A minibinder against the tRNA-binding domain of Haemophilus ducreyi methionine--tRNA ligase

A loop arginine marks this site on the tRNA-binding domain of Haemophilus ducreyi methionine--tRNA ligase, offering a positive charge, hydrogen-bond donors and a long stem to pack against. All structures and binding effects here are computed, not measured, and may be mistaken.

Target sequence: DFAKLDLRVAKVIQCEAVPESNKLLKFQLDLGDHQRQVLSGIKAAYSKPEELNGRFVIMVANLAPRKMKFGLSEGMILSAGTGGADLFLLSGDCGIRPGMQVK

Starting minibinder, 72 residues: SNNFFLLAAAGSLEFAHALIRAYEAGEPLSFVPEKDRPLAERYARRLAKARGDEKRMDRILNEFLNEFFAGD

Structure prediction before any mutation:
């Protein structure tokens, strides 16, 4: 139910390609009081994943962890666009911090 | 509709039910990118057969995600 989604600001600690997939990037995210790993299918739009290090993203923080064959994914990073290379990560204004709740 | 990756990545039963409803309505799955619709239709049929069994539906959804992201 979308009414129950917990949306949070997270900071990208490290982003790297998943070698077994030409679609997935693996994110280590800082949520302030803890960290999470998230897998996201945005490599076509972000082919140099190290350039994402230090950026802020918006994520869904209350999903059950999903163990994929590519590793554990503990959330979902939000983007806008039509897919493929036409995807853009959502972020926030100056002053946002890891763990801030989106309202 | 471009919410497919958001809904699929959420991995929720709400997504599975939405996929079943759209597929059974007989229209193109408008929230699924055109190139991914055949895969989504195959999994929608499997999800429909699992309707009411949330653990089975979750496993099928996980198989969908593994297949969708595989192929490198």
């Amino acid at each position: 139910d979308f009414a129950k989604l917990d949306l949070r600001v997270a900071k990208v600690i490290q982003c790297e390609a998943v070698p077994e997939s030409n679609k997935l990037l693996k994110f280590q995210l800082d949520l302030g009081d803890h960290q999470r790993q998230v897998l996201s299918g945005i490599k076509a739009a972000y082919s140099k994943p190290e350039e994402l290090n230090g950026r802020f993203v918006i994520m869904v923080a209350n999903l059950a962890p999903r163990k994929m064959k590519f590793g554990l994914s503990e959330g979902m990073i939000l983007s806008a666009g039509t897919g493929g290379a036409d995807l853009f990560l959502l972020s926030g204004d100056c002053g946002i911090r890891p763990g801030m709740q989106v309202k | 509709s471009n919410n497919f990756f958001l809904l699929a990545a959420a991995g929720s039963l709400e997504f599975a039910h939405a996929l079943i409803r759209a597929y059974e309505a007989g229209e193109p799955l408008s929230f699924v990118p055109e190139k991914d619709r055949p895969l989504a239709e195959r999994y929608a049929r499997r999800l429909a057969k699992a309707r009411g069994d949330e653990k089975r539906m979750d496993r099928i959804l996980n198989e969908f995600l593994n297949e969708f992201f595989a192929g490198d």

The arginine, target R66, initially meets binder G11, D58, N62 and L65. Each mutant is built on and compared with the reference, the best design so far. All swaps are in the binder.

Mutant 1. The swaps are G to T at position 11 and N to T at position 62. The glycine backbone and the asparagine both hydrogen-bond to target R66. The predicted effect on binding is a slight improvement, and both carry forward. Binder T11 packs against target F2, while binder T62 keeps the arginine bond but loses its packing there and a bond to the target K67 backbone. The new packing may outweigh the losses.

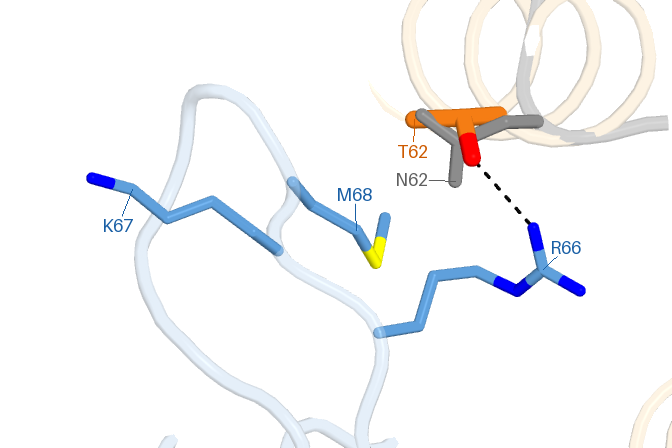
N to T at position 62 beside target R66, K67 and M68, with the old side chain gray, the new orange and target residues blue. In every panel, a dashed line is a polar contact in that particular model; the text follows the consensus of the predictions, so the two can differ.

Mutant 2. T to Y at position 11 and E to N at position 14 replace residues resting against target F2. Predicted binding stays about where it was, and the reference stands. In a shifted pose, the tyrosine bonds to the target L39 backbone and lies against target L63, R66 and M76, while the asparagine grazes target D1. Gains and losses may cancel.

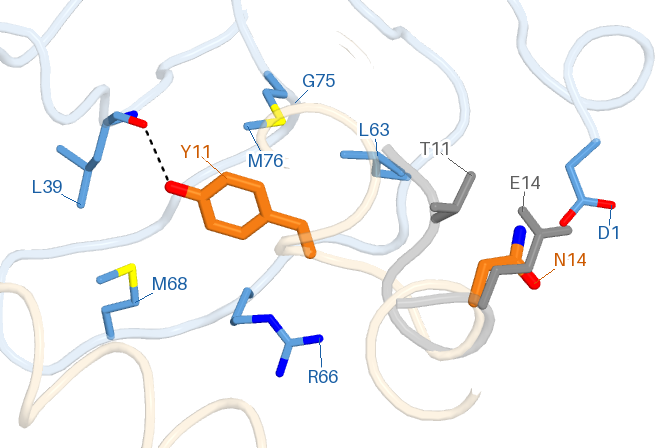
T to Y at position 11 and E to N at position 14 near target D1, L39, R66 and M76, with the old binder overlaid.

Mutant 3. This combines E to A at position 14, L to A at position 65 and F to Y at position 68. The old residues touch target F2, R66 and K23, respectively. In silico, affinity is on par with the reference, so none is kept. Binder A14 loses contact, A65 meets target M68, and the tyrosine preserves the phenylalanine's interactions, probably because the ring remains.

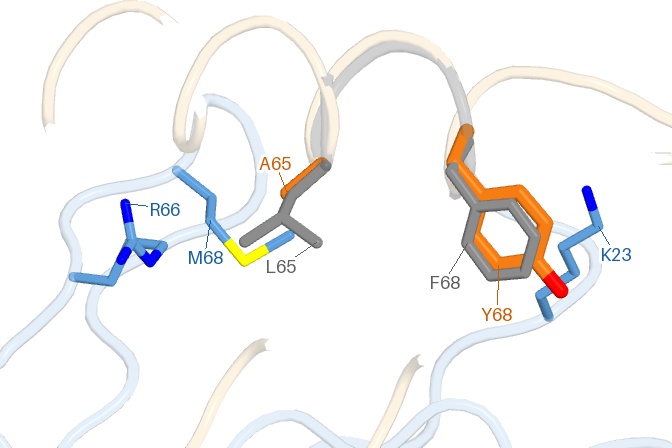
L to A at position 65 and F to Y at position 68, with target K23, R66 and M68.

Mutant 4. A to L at position 10 accompanies T to W at position 62. The loop alanine grazes target F2 and L63, and the helical threonine bonds to target R66. The binder is predicted to be far looser, and both are dropped. No reliable pose emerges. Tryptophan may be too bulky beside the arginine, but its effect is not isolated.

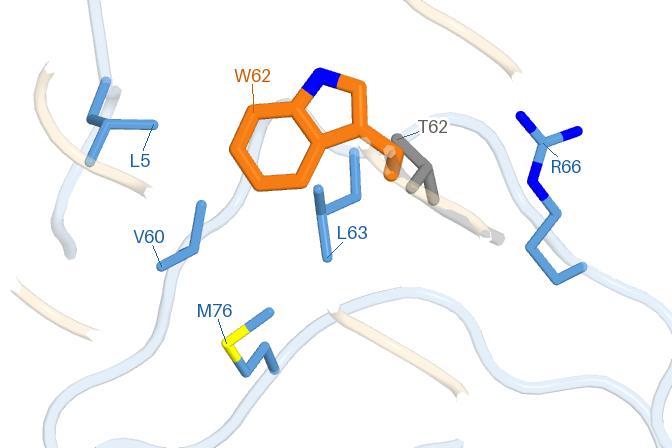
T to W at position 62 near target L63, R66 and M76, with the old binder overlaid.

Mutant 5. The swaps are E to N at position 14, which touches target F2, and N to Q at position 66, which packs against target K69 and bonds to its backbone. As modeled, they greatly impair binding and are discarded. The pose is uncertain. Since the position 14 swap also appears in the neutral mutant 2, suspicion falls on glutamine's extra length.

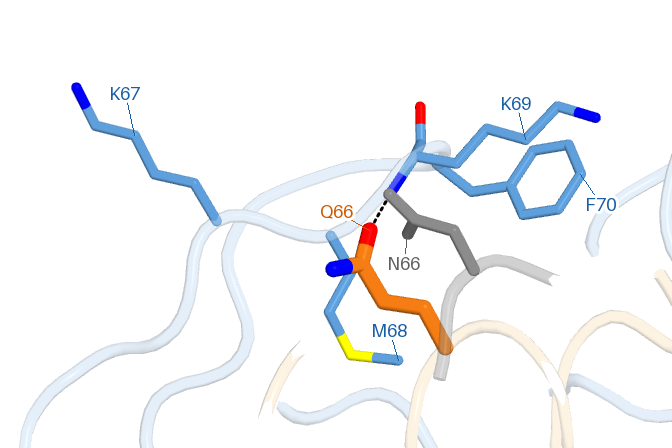
N to Q at position 66, with target K67, M68, K69 and F70.

Mutant 6. L to Y at position 61 and N to L at position 66 alter the last helix, where the old residues respectively brush target R66 and bond to target K69. The predicted effect is a large reduction in binding, and neither is kept. Contacts cannot be assigned, but leucine has no side-chain group to replace asparagine's hydrogen bond.

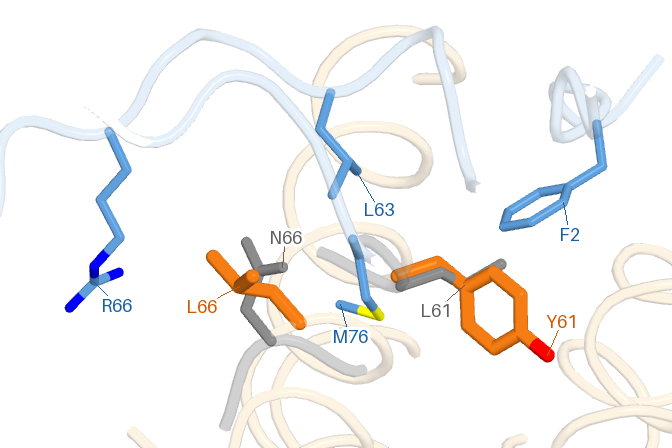
L to Y at position 61 and N to L at position 66 near target L63, R66 and M76, with the old binder overlaid.

Mutant 7. A to Y at position 10, at the edge of target F2 and L63, joins N to M at position 66, the partner of target K69. Predicted binding gets far worse, and the reference stands. No dependable placement results. Losing the short polar side chain is a plausible cause, though the tyrosine may contribute.

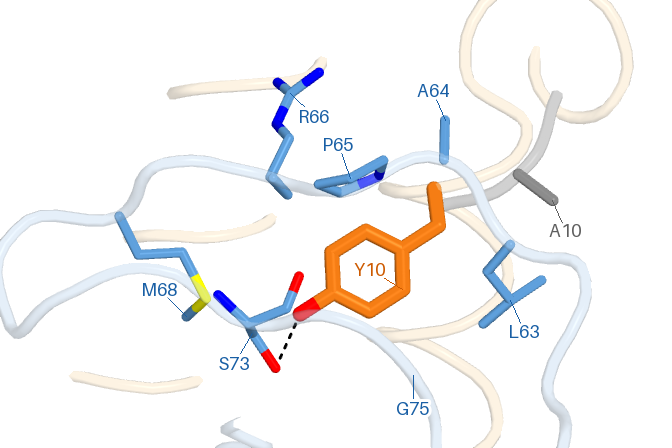
A to Y at position 10 near target L63, P65 and R66, with the old binder overlaid.

Mutant 8. The swaps are A to N at position 9, against target M76; A to E at position 25, off the interface; and N to D at position 66, bonded to target K69. Computed affinity roughly matches the reference, which stays. The first two change little in their contacts. Aspartate retains the backbone bond and also packs against target M68, suggesting that asparagine's size and polarity are what matter.

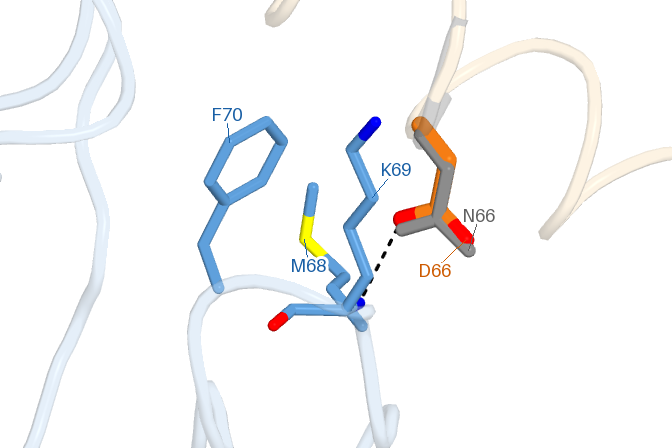
N to D at position 66, with target M68, K69 and F70.

Mutant 9. L to F at position 61 comes with A to G at position 70. The leucine skims target R66, and the alanine target E20, K69 and F70. Binding is expected to be about equal, and neither is kept. The pose shifts, and the phenylalanine packs against the arginine as binder L65 leaves it, perhaps an even trade.

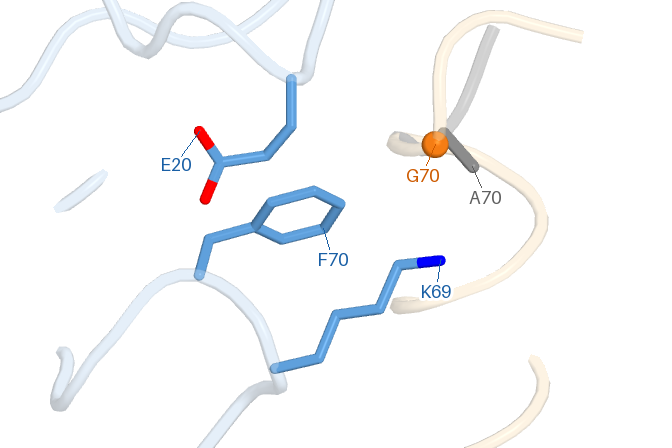
A to G at position 70, with target E20, K69 and F70.

Mutant 10. The swaps are L to Q at position 7, which has no lasting target contact, and F to Y at position 68, against target K23. In the model they slightly enhance binding, and both carry forward. The pose shifts: glutamine bonds to the target G41 backbone, and binder F4 and A8 meet target M76. Tyrosine keeps the old contacts, so the glutamine's amide is the likelier contributor, though it is not tested alone.

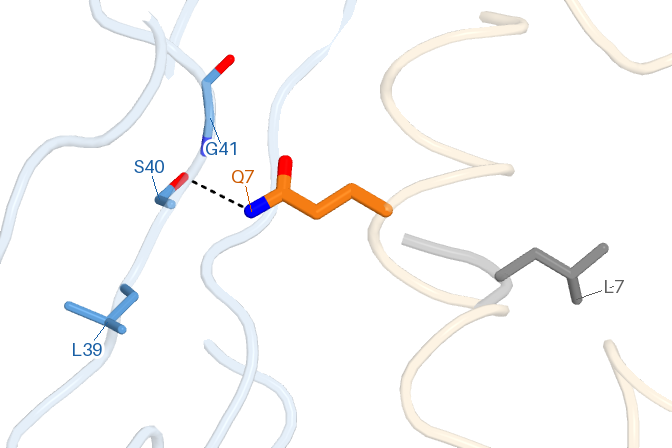
L to Q at position 7 near target L39, S40 and G41, with the old binder overlaid.

Mutant 11. T to Y at position 62 accompanies F to T at position 69. The old threonine bonds to target R66, and the phenylalanine nestles among target K23, L24, G41, M68 and F70. The predicted effect is a large reduction in binding, and both are dropped. The pose is unreliable. Threonine probably cannot fill the ring's place, and tyrosine may crowd the arginine.

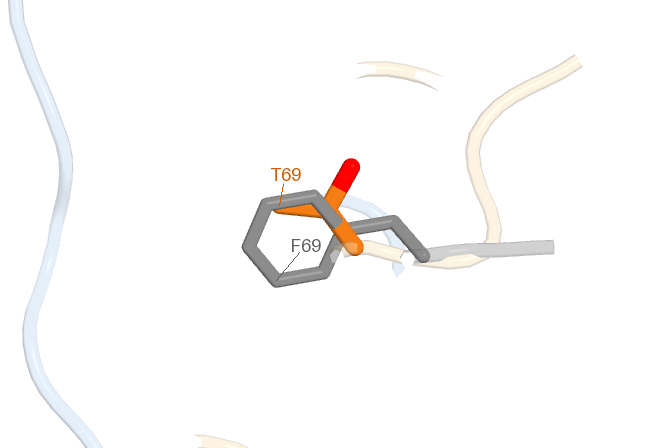
F to T at position 69, with the old binder overlaid.

Mutant 12. The swaps are S to N at position 1, which grazes target T82 and G83, and T to L at position 11, whose backbone bonds to target R66. Predicted binding holds level, and the reference stays. In a shifted pose, asparagine packs against target T82 and G83, but the position 11 bond and some first-helix packing disappear, possibly offsetting the gain.

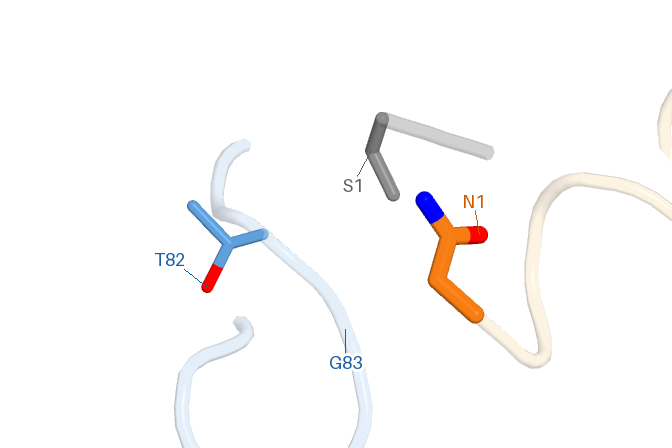
S to N at position 1 near target T82 and G83, with the old binder overlaid.

Mutant 13. N to T at position 3, against target G83, joins A to F at position 10, whose backbone bonds to target R66. In silico, affinity is about unchanged, and neither is kept. Threonine meets target L87, while phenylalanine only brushes the arginine. Position 10 apparently accepts bulk here, which points toward the other swaps in mutants 4 and 7.

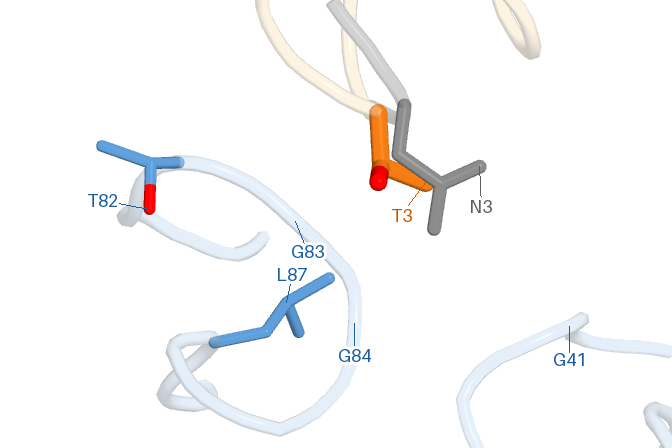
N to T at position 3, with target T82, G83, G84 and L87.

Mutant 14. This combines A to Q at positions 8 and 9 with G to M at position 71. Binder A8 rests on target M76, binder A9 has no steady partner, and the glycine skims target N22 and K23. The binder is predicted to be tighter, and all three carry forward. The methionine backbone bonds to target K23, and binder F4, Q7 and L61 gain packing on target S79, G41 and R66, respectively. The new glutamines touch only lightly, so the benefit may be partly indirect, and no single swap can be credited.

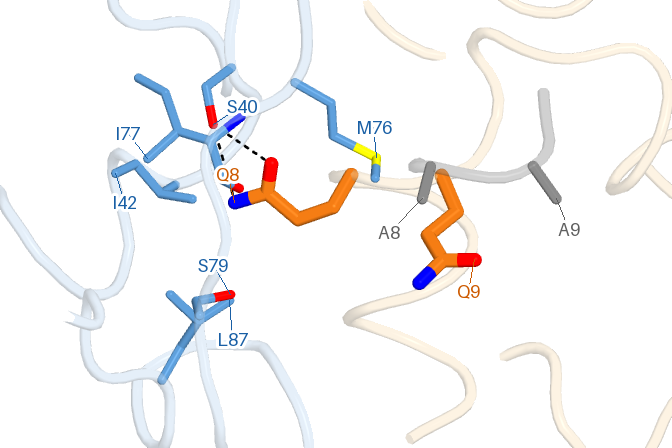
A to Q at positions 8 and 9, with target M76, I77, S79 and L87.

Mutant 15. The swaps are S to H at position 1, N to Q at position 66 and D to N at position 72. The first two old residues bond to the backbones of target T82 and K69, and the third grazes target N22 and K23. As modeled, binding is severely impaired, and none is kept. No trustworthy contacts remain, but the swap shared with mutant 5 again implicates glutamine.

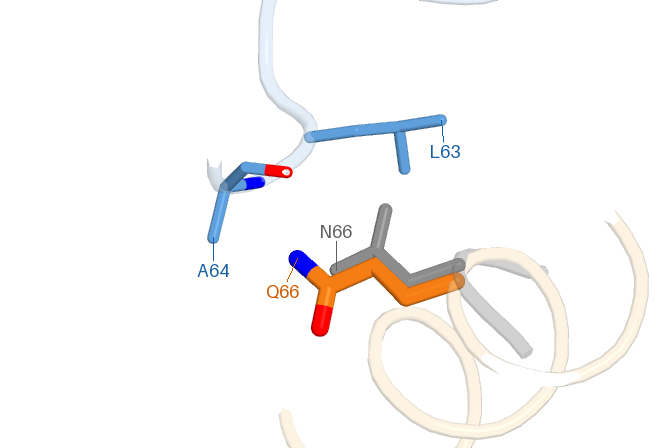
N to Q at position 66 near target L63 and A64, with the old binder overlaid.

Mutant 16. D to E at position 58, salt-bridged to target R66, comes with N to D at position 66, against target M68 and K69. The predicted effect on binding is neutral, and the reference stands. Both positions keep their contacts, suggesting that the flexible arginine accommodates either acid.

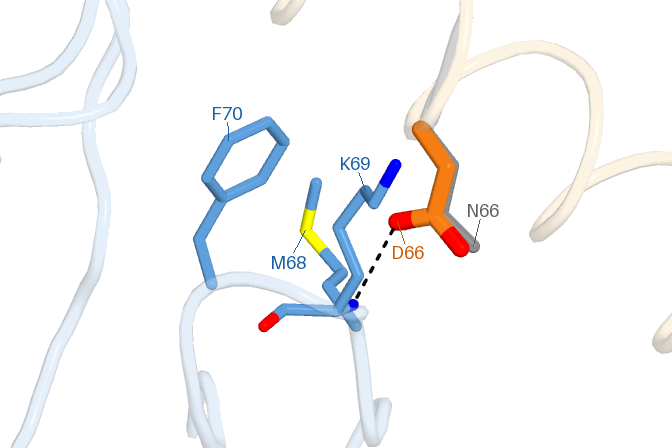
N to D at position 66, with target M68, K69 and F70.

Mutant 17. N to T at position 3, which skims target T82 to G84, joins N to Y at position 66, bonded to target K69. Predicted binding gets much worse, and both are dropped. The binder cannot be placed reliably. The threonine is tolerated in mutant 13, so the bulky tyrosine is the likelier cause.

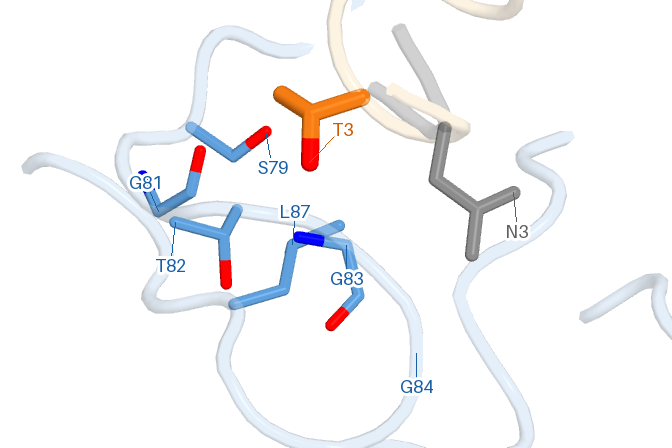
N to T at position 3, with target S79, T82, G83 and G84.

Mutant 18. P to L at position 28 and L to K at position 29 replace third-helix residues with no lasting target contact. Computed affinity improves slightly, and both carry forward. Neither new residue engages the target, although binder D72 gains a hydrogen bond to target N22. Contacts at the swapped positions do not explain the result.

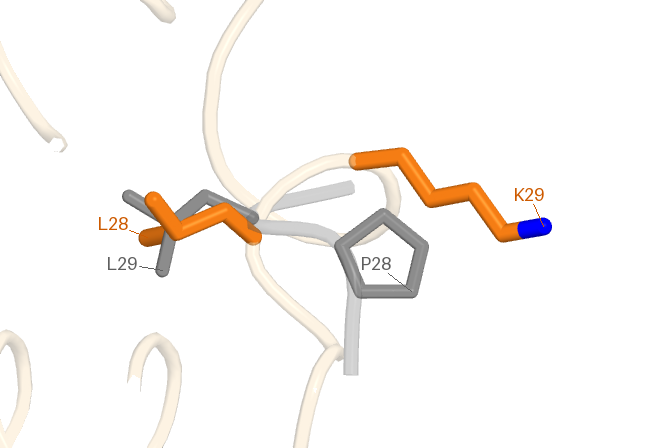
P to L at position 28 and L to K at position 29, with no target residue near enough to draw.

Mutant 19. The swaps are Q to S at position 9, T to D at position 62 and M to D at position 71. The old residues respectively graze target M76, bond to target R66 and bond to target K23. The binder is predicted to be looser, and none is kept. The pose shifts, serine bonds to the backbones of target L39 and G75, and binder D62 forms a salt bridge with the arginine. Hydrogen bonds lost at binder positions 3, 7 and 71 may outweigh these gains.

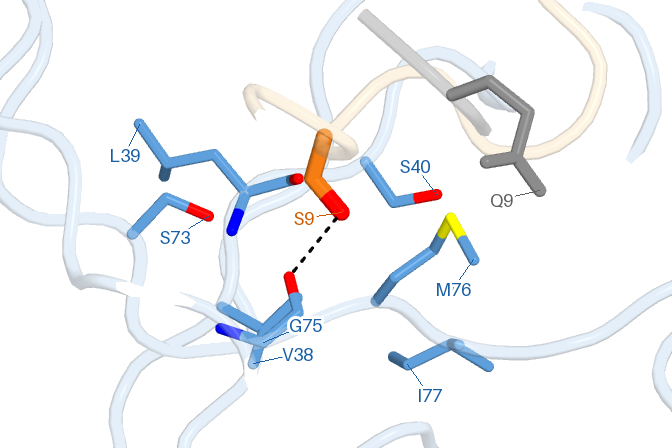
Q to S at position 9 near target L39, G75 and M76, with the old binder overlaid.

The best design is mutant 18, predicted to bind far better than the start, with moderate confidence in its interface. The swaps it retains give binder Q7, Q8, Q9, T11, L28, K29, T62, Y68 and M71.

Final sequence: SNNFFLQQQATSLEFAHALIRAYEAGELKSFVPEKDRPLAERYARRLAKARGDEKRMDRILTEFLNEYFAMD

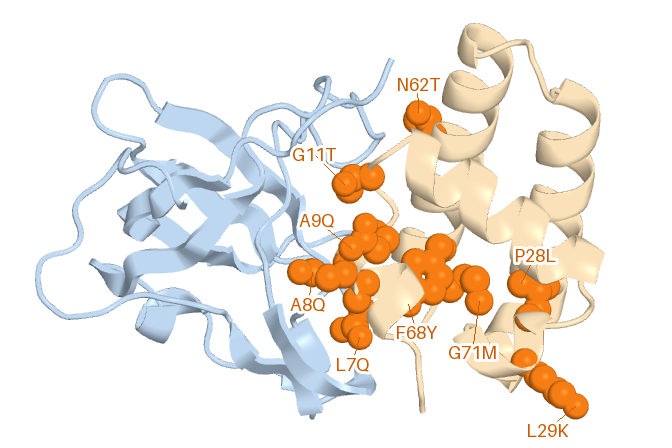
The final complex, with the target pale blue, the binder pale orange and side chains that differ from the start as orange spheres.

The predictions favor a binder whose last helix follows the target loop from R66 to F70. The arginine takes an acid at binder position 58, nonpolar packing at 61 and a small, neutral hydrogen-bonding side chain at 62. Binder position 66 suits asparagine or aspartate against the target K69 backbone. Aromatic rings fit at binder 68, along target K23, and at binder 69, among target L24, M68 and F70.

The models also favor a second foothold from the first helix. Binder F4 rests on target T82 and L87, while glutamines at 7 and 8 bond to target S79 and the backbones of target G41, I77 and G84.

The clearest thing to avoid is a longer or nonpolar side chain at binder position 66. Large aromatics at binder 62 and loss of the ring at binder 69 also look unfavorable, though each of these warnings rests on mutants with more than one swap.